# Tuning a minibinder against an archaeal peroxiredoxin

The surface this 67-residue minibinder covers on an archaeal peroxiredoxin is mostly helical, a patch of small and nonpolar side chains mixed with polar groups. All structures and binding outcomes here are computed predictions, and none comes from an experiment.

Target sequence: MINMSKTMSIVLASGTIDKIAAAGVITSGAVANGVDVNIFVTFWALMKFRKHDDTVNKLSYDGSEISSFVMKKMAEKHIQSGIEMIRNAKEVGNVHVYGCALMADVMDIKKDDLDPIIEDIIGVGEFVSMTEESYTTIFI

Starting binder: QPVPLVFRLAARLAGRQLRAFLRDPSDRERAEHLKRHYRRAAEILSAHGFPELARYFRRLLREVEAQ

Here is the predicted structure of the unmutated complex.
């Protein structure tokens, strides 16, 4: 494949299982298509990228009965977590994952607290600068 | 044990790309692109411990080469 240089940027702000899974699915699809990916992890999503995350895992849809059913089906079908989808994509494609410096400061999160998939903590200005070369930016 | 999603998606896309190519196999630029892509994908999959999927990509490669 000719190196196409296409880059997709993703802002991942939601910490719910379905939103993180969506980021994983989109990242996997991008890599499968030879697209590079930059992911900026901020807000509640950053909490979920900590090595020792003890926060409650929820779906964004708040109907309690349907949430339980969806969680059960995902477990039965052995659906990978969104973070694991991103990790696997990063192993075989150009995927870069960054933590939001402002949110890290607010929550006293240091780089060493985060899953090593987060390669650096950067400011939003640096991330916005990266989007100059992105053909699309997706907010999740 | 499970095949990562990225490899499953790559395989599905590869199948569609081959079918599109077979509708106009005179497109030699696309033929060369697909051969490079399928060859590289097979190498990556073998290196990451997915030999059956690597064989699938090698089959797709041979189908392009036969045109």
């Amino acid at each position: 494949m000719i190196n196409m240089s296409k880059t997709m940027s993703i802002v991942l702000a939601s910490g719910t299982i379905d939103k993180i899974a969506a980021a994983g699915v989109i990242t996997s699809g991008a890599v499968a298509n030879g697209v590079d990916v930059n992911i900026f992890v901020t807000f509640w999503a950053l909490m979920k990228f900590r090595k020792h995350d003890d926060t409650v895992n929820k779906l964004s849809y708040d109907g309690s009965e349907i949430s339980s059913f969806v969680m059960k089906k995902m477990a039965e079908k052995h659906i990978q977590s969104g973070i694991e989808m991103i990790r696997n994509a990063k192993e075989v494609g150009n995927v870069h994952v960054y933590g939001c410096a402002l949110m890290a400061d607010v929550m006293d999160i240091k780089k060493d607290d985060l899953d090593p998939i987060i390669e650096d903590i950067i400011g939003v200005g640096e991330f916005v600068s990266m989007t100059e070369e992105s053909y699309t930016t997706i907010f999740i | 044990q499970p095949v990562p999603l990225v490899f499953r998606l790559a395989a599905r896309l590869a199948g569609r790309q081959l079918r599109a190519f077979l509708r106009d196999p005179s497109d030699r630029e696309r033929a060369e692109h697909l051969k490079r892509h399928y060859r590289r994908a097979a190498e990556i999959l073998s290196a990451h411990g997915f030999p059956e999927l690597a064989r699938y990509f090698r089959r797709l490669l041979r189908e392009v080469e036969a045109q």

The binder's first helix lays Leu5, Val6, Phe7 and Leu9 across target Val25, Ser28, Val31, Ala89 and Val92. Its second helix also reaches target Val92, through Ile44 and His48. Each trial modifies the best design so far and is compared with it.

## Trial 1: L5P, L13S and A47R

With L5P, L13S and A47R, predicted affinity falls. Binder Leu5 normally rests against target Val25, Ser28 and Met85, and its backbone hydrogen-bonds to Gln80. Binder Leu13 meets target Asn33, while Ala47 has no lasting contact. Proline removes nonpolar bulk and the backbone NH, making it a plausible cause, but the variant cannot be placed reliably and the replacements are not separated.

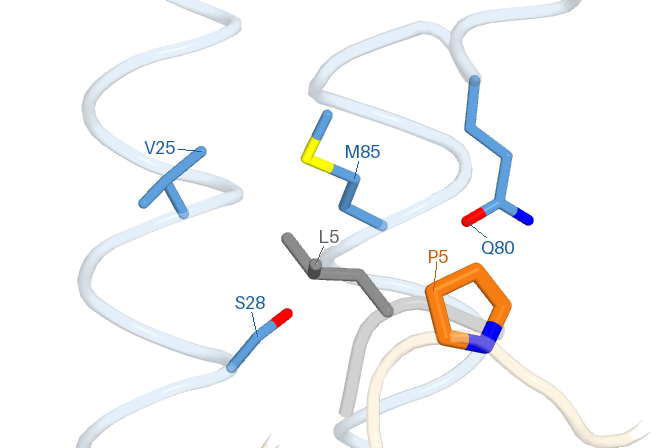
L5P, with the old side chain gray, the new one orange, and target Val25, Ser28, Gln80 and Met85 blue. Throughout, dashed lines are the polar contacts of just the one model drawn; some don't hold up in repeat predictions, and the text doesn't count them.

## Trial 2: L5H, V6A and L9H

The combination of L5H, V6A and L9H is expected to be a weaker binder. Binder Val6 nestles among target Ser28, Val31, Ala89 and Val92, and binder Leu5 and Leu9 also cover Ser28. Shortening the valine and making both leucines more polar probably erodes this nonpolar face, although the resulting arrangement is uncertain.

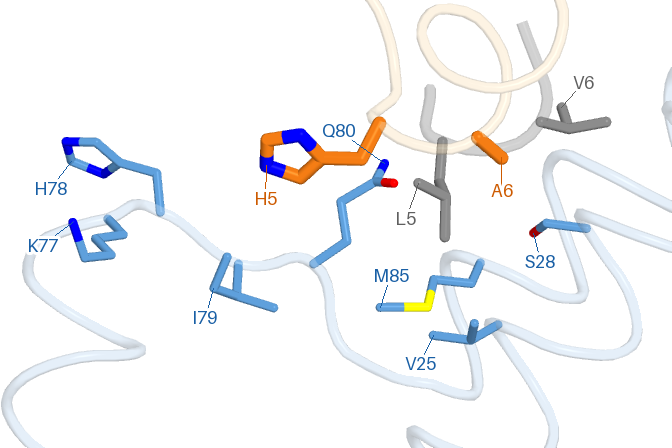
V6A and L5H overlaid on the earlier pose, near target Val25, Ser28, Gln80 and Met85.

## Trial 3: L5R, F7W and L9R

Together, L5R, F7W and L9R are disfavored by the calculation. The same binder leucines become charged, and Phe7, which leans on target Val92, grows larger. No dependable complex emerges, but burying arginine without an acidic partner is generally costly.

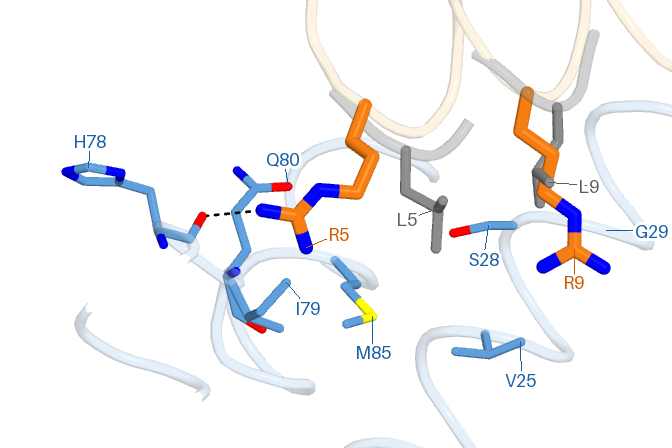
L5R and L9R beside target Val25, Ser28, Gly29 and Met85.

## Trial 4: P4V

P4V is predicted to be deleterious, so the starting binder remains the best design so far. Binder Pro4 lies in the loop before the first helix, against target Asn88. Valine is similar in size but lacks the ring that restrains the backbone, so rigidity may matter here.

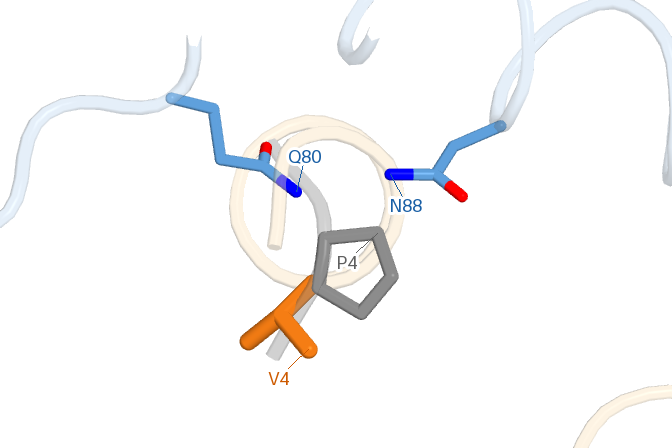
P4V overlaid on the earlier pose, with target Gln80 and Asn88.

## Trial 5: H37I

Predicted affinity rises with H37I, which is carried forward. On the binder's second helix, His37 only grazes target Met1, whereas Ile37 meets target Val92, plausibly a better nonpolar match.

The binder also moves. Its Pro2 reaches target His78, its Leu13 shifts from target Asn33 to Ala32, and its Gln17 hydrogen-bonds to the Ala32 backbone. Binder Leu5 leaves target Met85, and binder Ile44 leaves Val92. The gain may reflect this whole rearrangement.

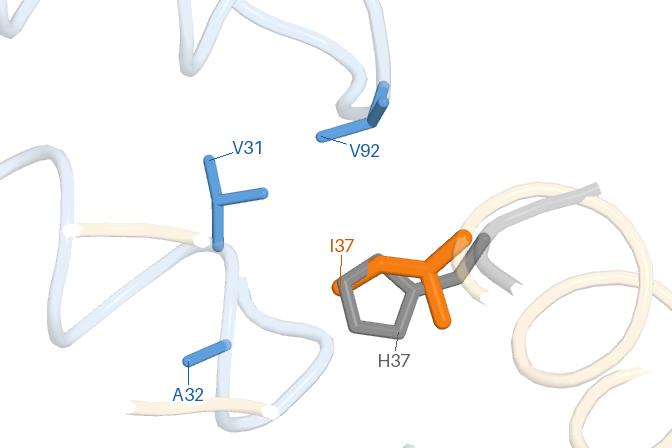
H37I with the old binder overlaid on the new pose, near target Val31, Ala32 and Val92.

## Trial 6: F7W

F7W alone makes predicted affinity much lower. Binder Phe7 sits against target Val92, and with tryptophan the binder finds no well-defined position. The larger ring system may not fit the available space.

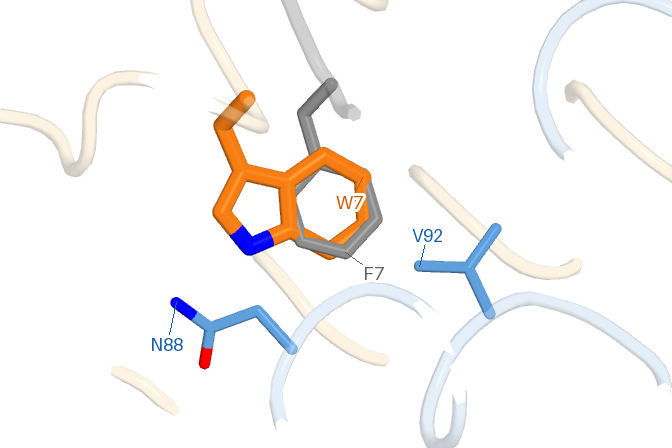
F7W beside target Asn88 and Val92.

## Trial 7: Q17K, R30E and Y56F

The calculation disfavors Q17K, R30E and Y56F as a set. Binder Lys17 drops glutamine's hydrogen bond to target Ala32, while positions 30 and 56 have no persistent target contact before or after. The binder shifts, separating its Leu13 from target Ala32 and its His33 from target Gly34, and breaking the salt bridge from its Arg40 to target Glu91. Q17K is the most direct suspect, but the others could act through the fold.

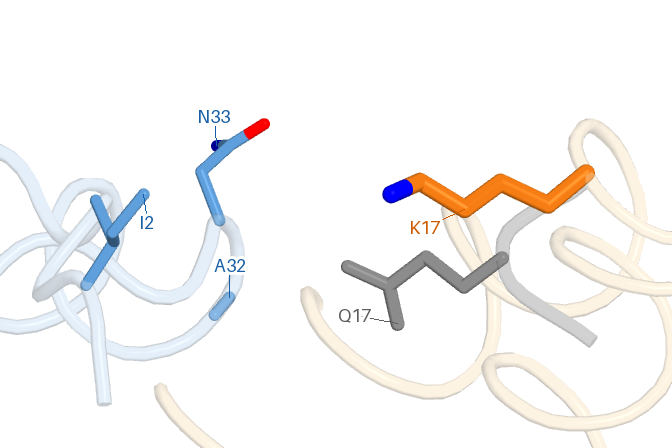
Q17K near target Ile2, Ala32 and Asn33.

## Trial 8: I44V

The I44V variant is expected to be a weaker binder. Binder Ile44, on the second helix, now only brushes target Glu91, and the variant's placement is unclear. The contacts do not explain why losing a single carbon matters.

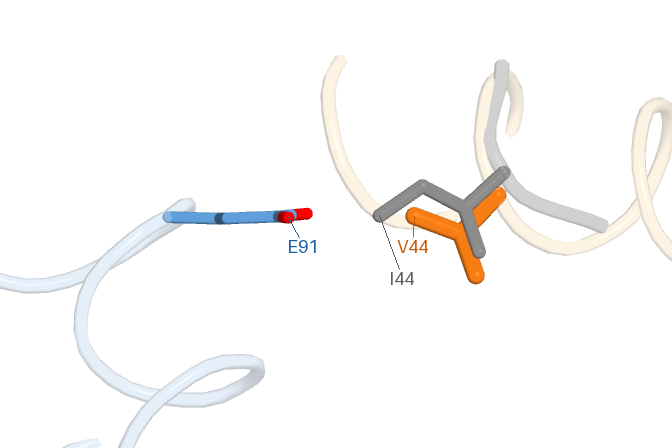
I44V overlaid on the earlier pose, beside target Glu91.

## Trial 9: R40M

With R40M, predicted affinity falls sharply. Binder Arg40 pairs with target Glu91 and lies against Val92. Methionine keeps a long, flexible chain but has neither charge nor side-chain hydrogen-bond donors, which suggests that arginine's polar tip is important.

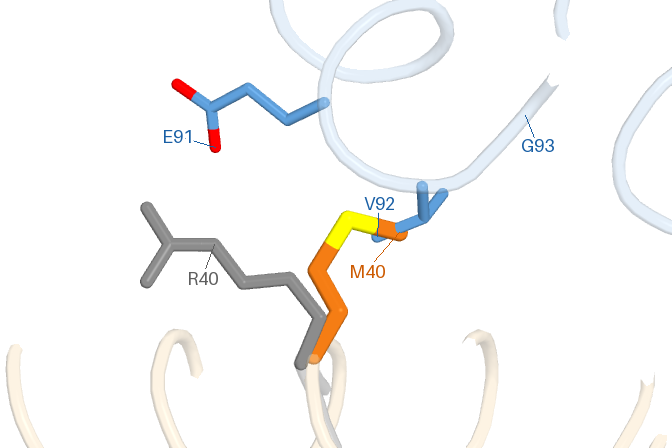
R40M overlaid on the earlier pose, with target Glu91, Val92 and Gly93.

## Trial 10: L5P, V6S and H33R

Combining L5P, V6S and H33R is predicted to be strongly deleterious. Binder Leu5 and Val6 cover the patch from target Val25 to Val92, and binder His33 touches target Gly34. No trustworthy complex is available, but proline and polar serine probably spoil the first helix's packing. The share due to H33R is unknown.

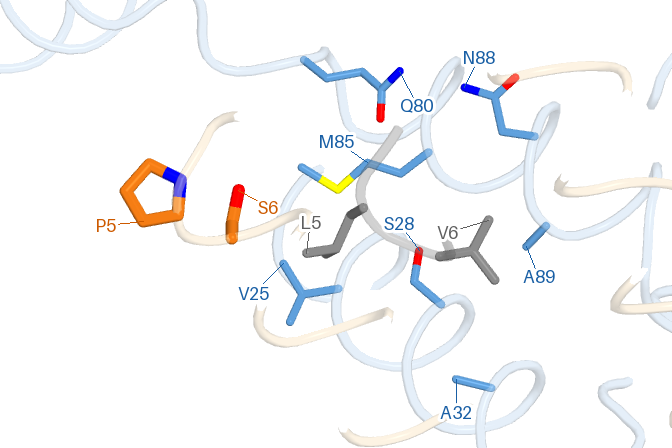
V6S and L5P overlaid on the earlier pose, near target Val25, Ser28, Asn88 and Ala89.

## Trial 11: L13V, H33R and I37V

L13V, H33R and I37V together are predicted to be neutral and are not kept. Binder Val13 still reaches target Ala32, but Arg33 only skims target Gly34, and Val37 scarcely meets target Val31 and Val92.

Meanwhile, binder Ala10 gains contact with target Ala32, and binder Gln17 switches its hydrogen bond to target Asn33. Binder Arg40 trades its salt bridge with target Glu91 for a hydrogen bond to that residue's backbone. Gains and losses appear to balance.

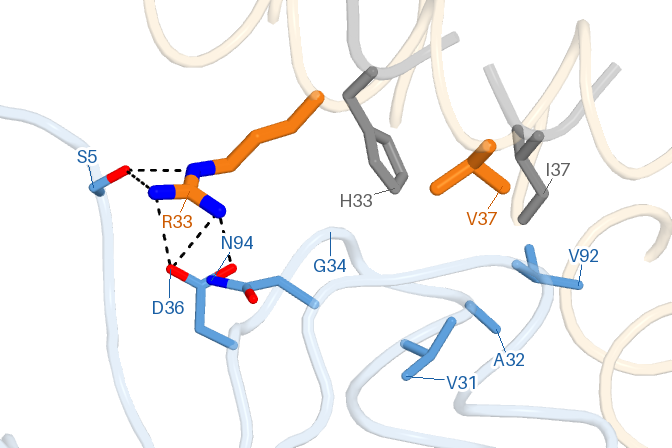
H33R and I37V near target Val31, Ala32, Gly34 and Val92.

## Trial 12: L34R

Predicted affinity is far lower with L34R. Binder Leu34, on the second helix, has no sustained target contact, so the interface offers no direct explanation. A charge here might disturb packing between the binder's own helices.

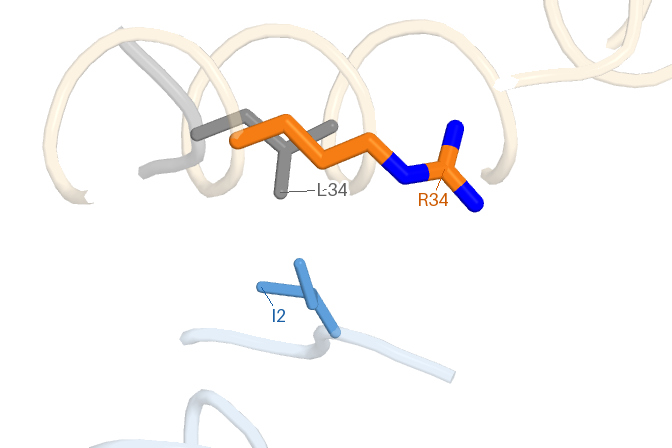
L34R overlaid on the earlier pose, with target Ile2.

## Trial 13: L34Y

L34Y is predicted to be beneficial and joins the best design so far. Like leucine, binder Tyr34 does not consistently touch the target, so contacts again leave the result unexplained. A bulky, uncharged side chain may support the binder's fold in a way arginine cannot.

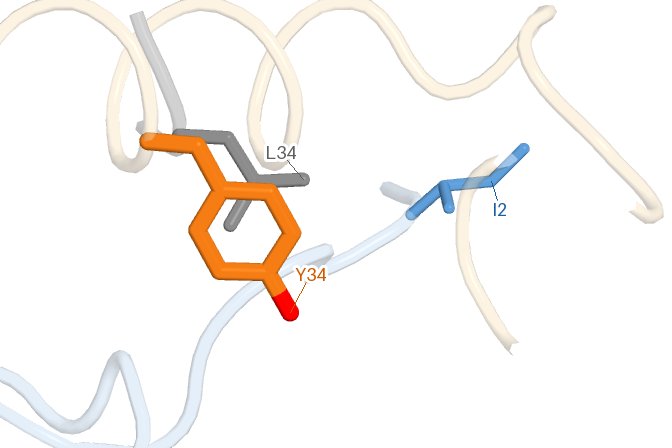
L34Y with target Ile2.

## Trial 14: H33R, I44A and A47R

With H33R, I44A and A47R, the design is expected to be a much stronger binder, and all three are carried forward. Binder Arg47 forms a salt bridge with target Glu91, which Ala47 does not reach, and the smaller Ala44 settles against the same glutamate. Binder Arg33 stays on target Gly34 but gives up histidine's packing and backbone hydrogen bond with target Val31.

Binder Arg40 loses its own salt bridge, gaining hydrogen bonds to the backbone of target Lys90 and Glu91 and contact with Gly93. Binder Ile37 leaves target Val92. Plausibly, Arg47 takes over the charge pairing and frees Arg40 to engage the carbonyls exposed at the end of the target helix. No replacement is tested alone, so the credit belongs to the set.

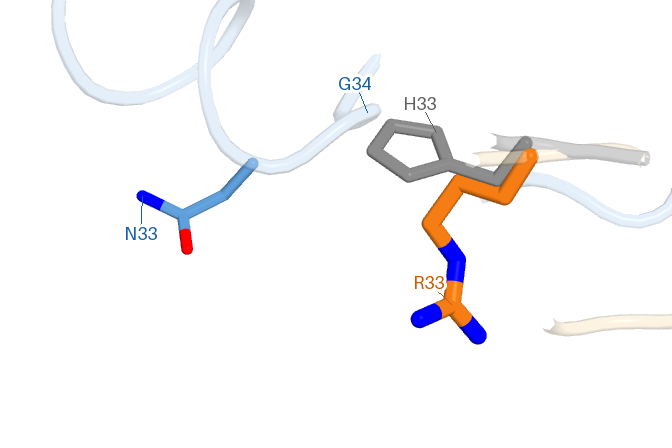
H33R with the old binder overlaid on the new pose, near target Asn33 and Gly34.

## Trial 15: R40L

R40L is heavily disfavored by the calculation. Binder Arg40 now hydrogen-bonds to the backbone of target Lys90, Glu91 and Val92. A leucine side chain cannot do this, and as with methionine, nonpolar bulk seems a poor substitute.

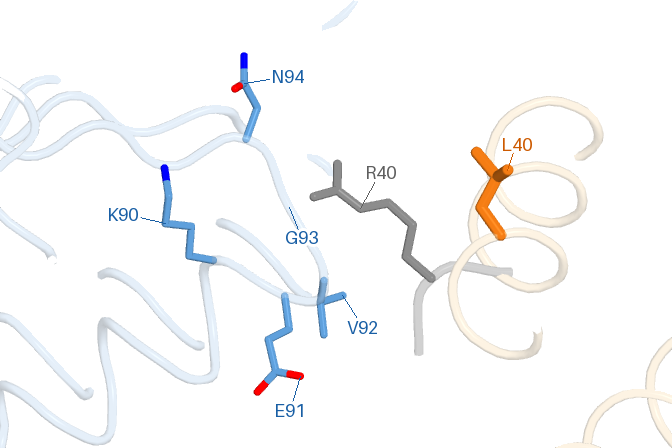
R40L overlaid on the earlier pose, beside target Lys90, Glu91, Val92 and Gly93.

## Trial 16: F7V

Predicted affinity drops steeply with F7V. The variant's position is unresolved, but valine is probably too short to reproduce binder Phe7's contact with target Val92. Since tryptophan is also disfavored, this site seems to tolerate only a narrow range of sizes.

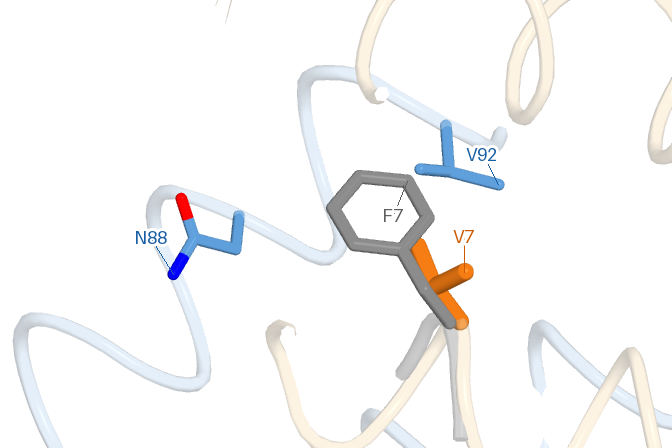
F7V beside target Asn88 and Val92.

## Trial 17: I37Q

The I37Q variant is expected to be a much weaker binder. Binder Ile37 by now rests on target Gly34, whereas Gln37 hydrogen-bonds to the backbone of target Val31. The binder moves, pulling its Arg33 off target Gly34 and its Arg40 off target Gly93. The new bond apparently cannot repay the lost packing and the cost of removing water from an amide.

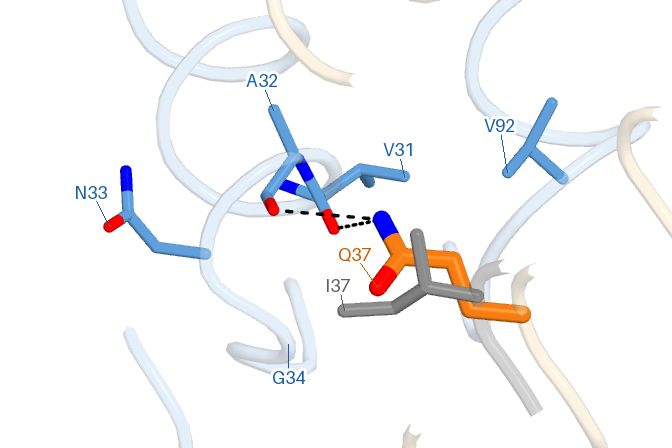
I37Q near target Val31, Gly34 and Val92.

## Trial 18: R33N, R36S and R47N

R33N, R36S and R47N together give a far lower predicted affinity. Beforehand, binder Arg33 touches target Gly34, Arg36 grazes target Ser5, and Arg47 pairs with target Glu91. Losing that salt bridge is a likely contributor, though simultaneous replacements and an uncertain complex prevent a firm assignment.

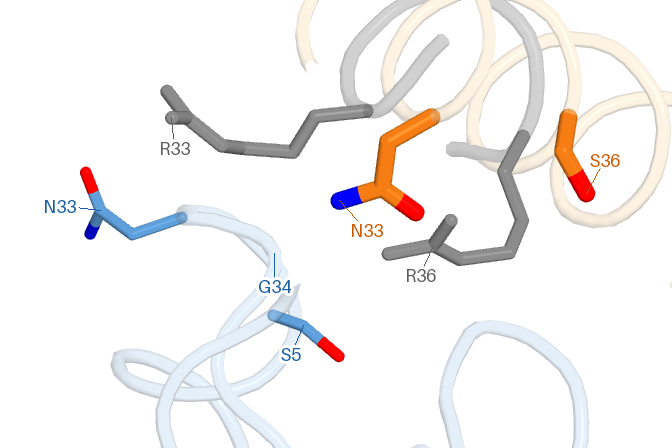
R33N and R36S overlaid on the earlier pose, with target Ser5, Asn33 and Gly34.

## The final design

The best design overall comes from trial 14 and carries H33R, L34Y, H37I, I44A and A47R. Its predicted affinity is far higher than that of the starting binder, and its interface is modelled with confidence.

Final sequence: QPVPLVFRLAARLAGRQLRAFLRDPSDRERAERYKRIYRRAAEALSRHGFPELARYFRRLLREVEAQ

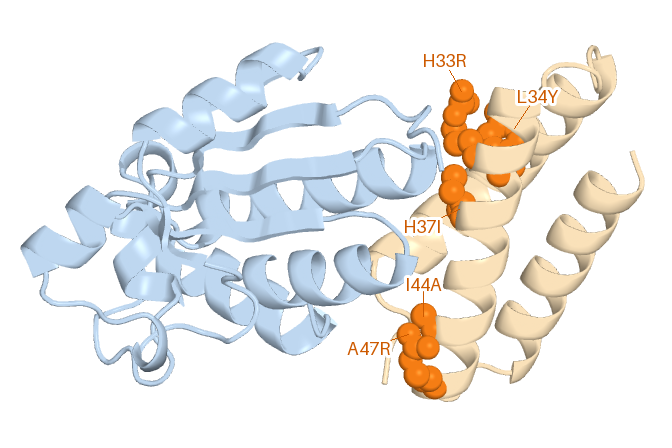
The final complex, with the target pale blue, the binder pale orange and side chains that differ from the start as orange spheres.

## What this target wants from a binder

The predictions favor a closely fitted nonpolar face on the binder's first helix. Pro4 leads into Leu5, Val6, Phe7 and Leu9, which cover target Val25, Ser28, Ala89 and Val92. Phenylalanine is preferred at position 7 over both the larger and the smaller option, while evidence for positions 5, 6 and 9 comes only from combined replacements.

On the second helix, they favor Arg40 to donate hydrogen bonds to the target backbone from Lys90 to Val92. They also favor, as a set, Arg47 and a small Ala44 at target Glu91 with Arg33 at target Gly34. Binder position 37 does best with a branched nonpolar side chain, and position 34 with tyrosine.

The calculations argue against proline, charge or polar groups within the first helix's nonpolar face, arginine at 34, glutamine at 37, nonpolar substitutes for Arg40, and removing the arginines at 33, 36 and 47 together.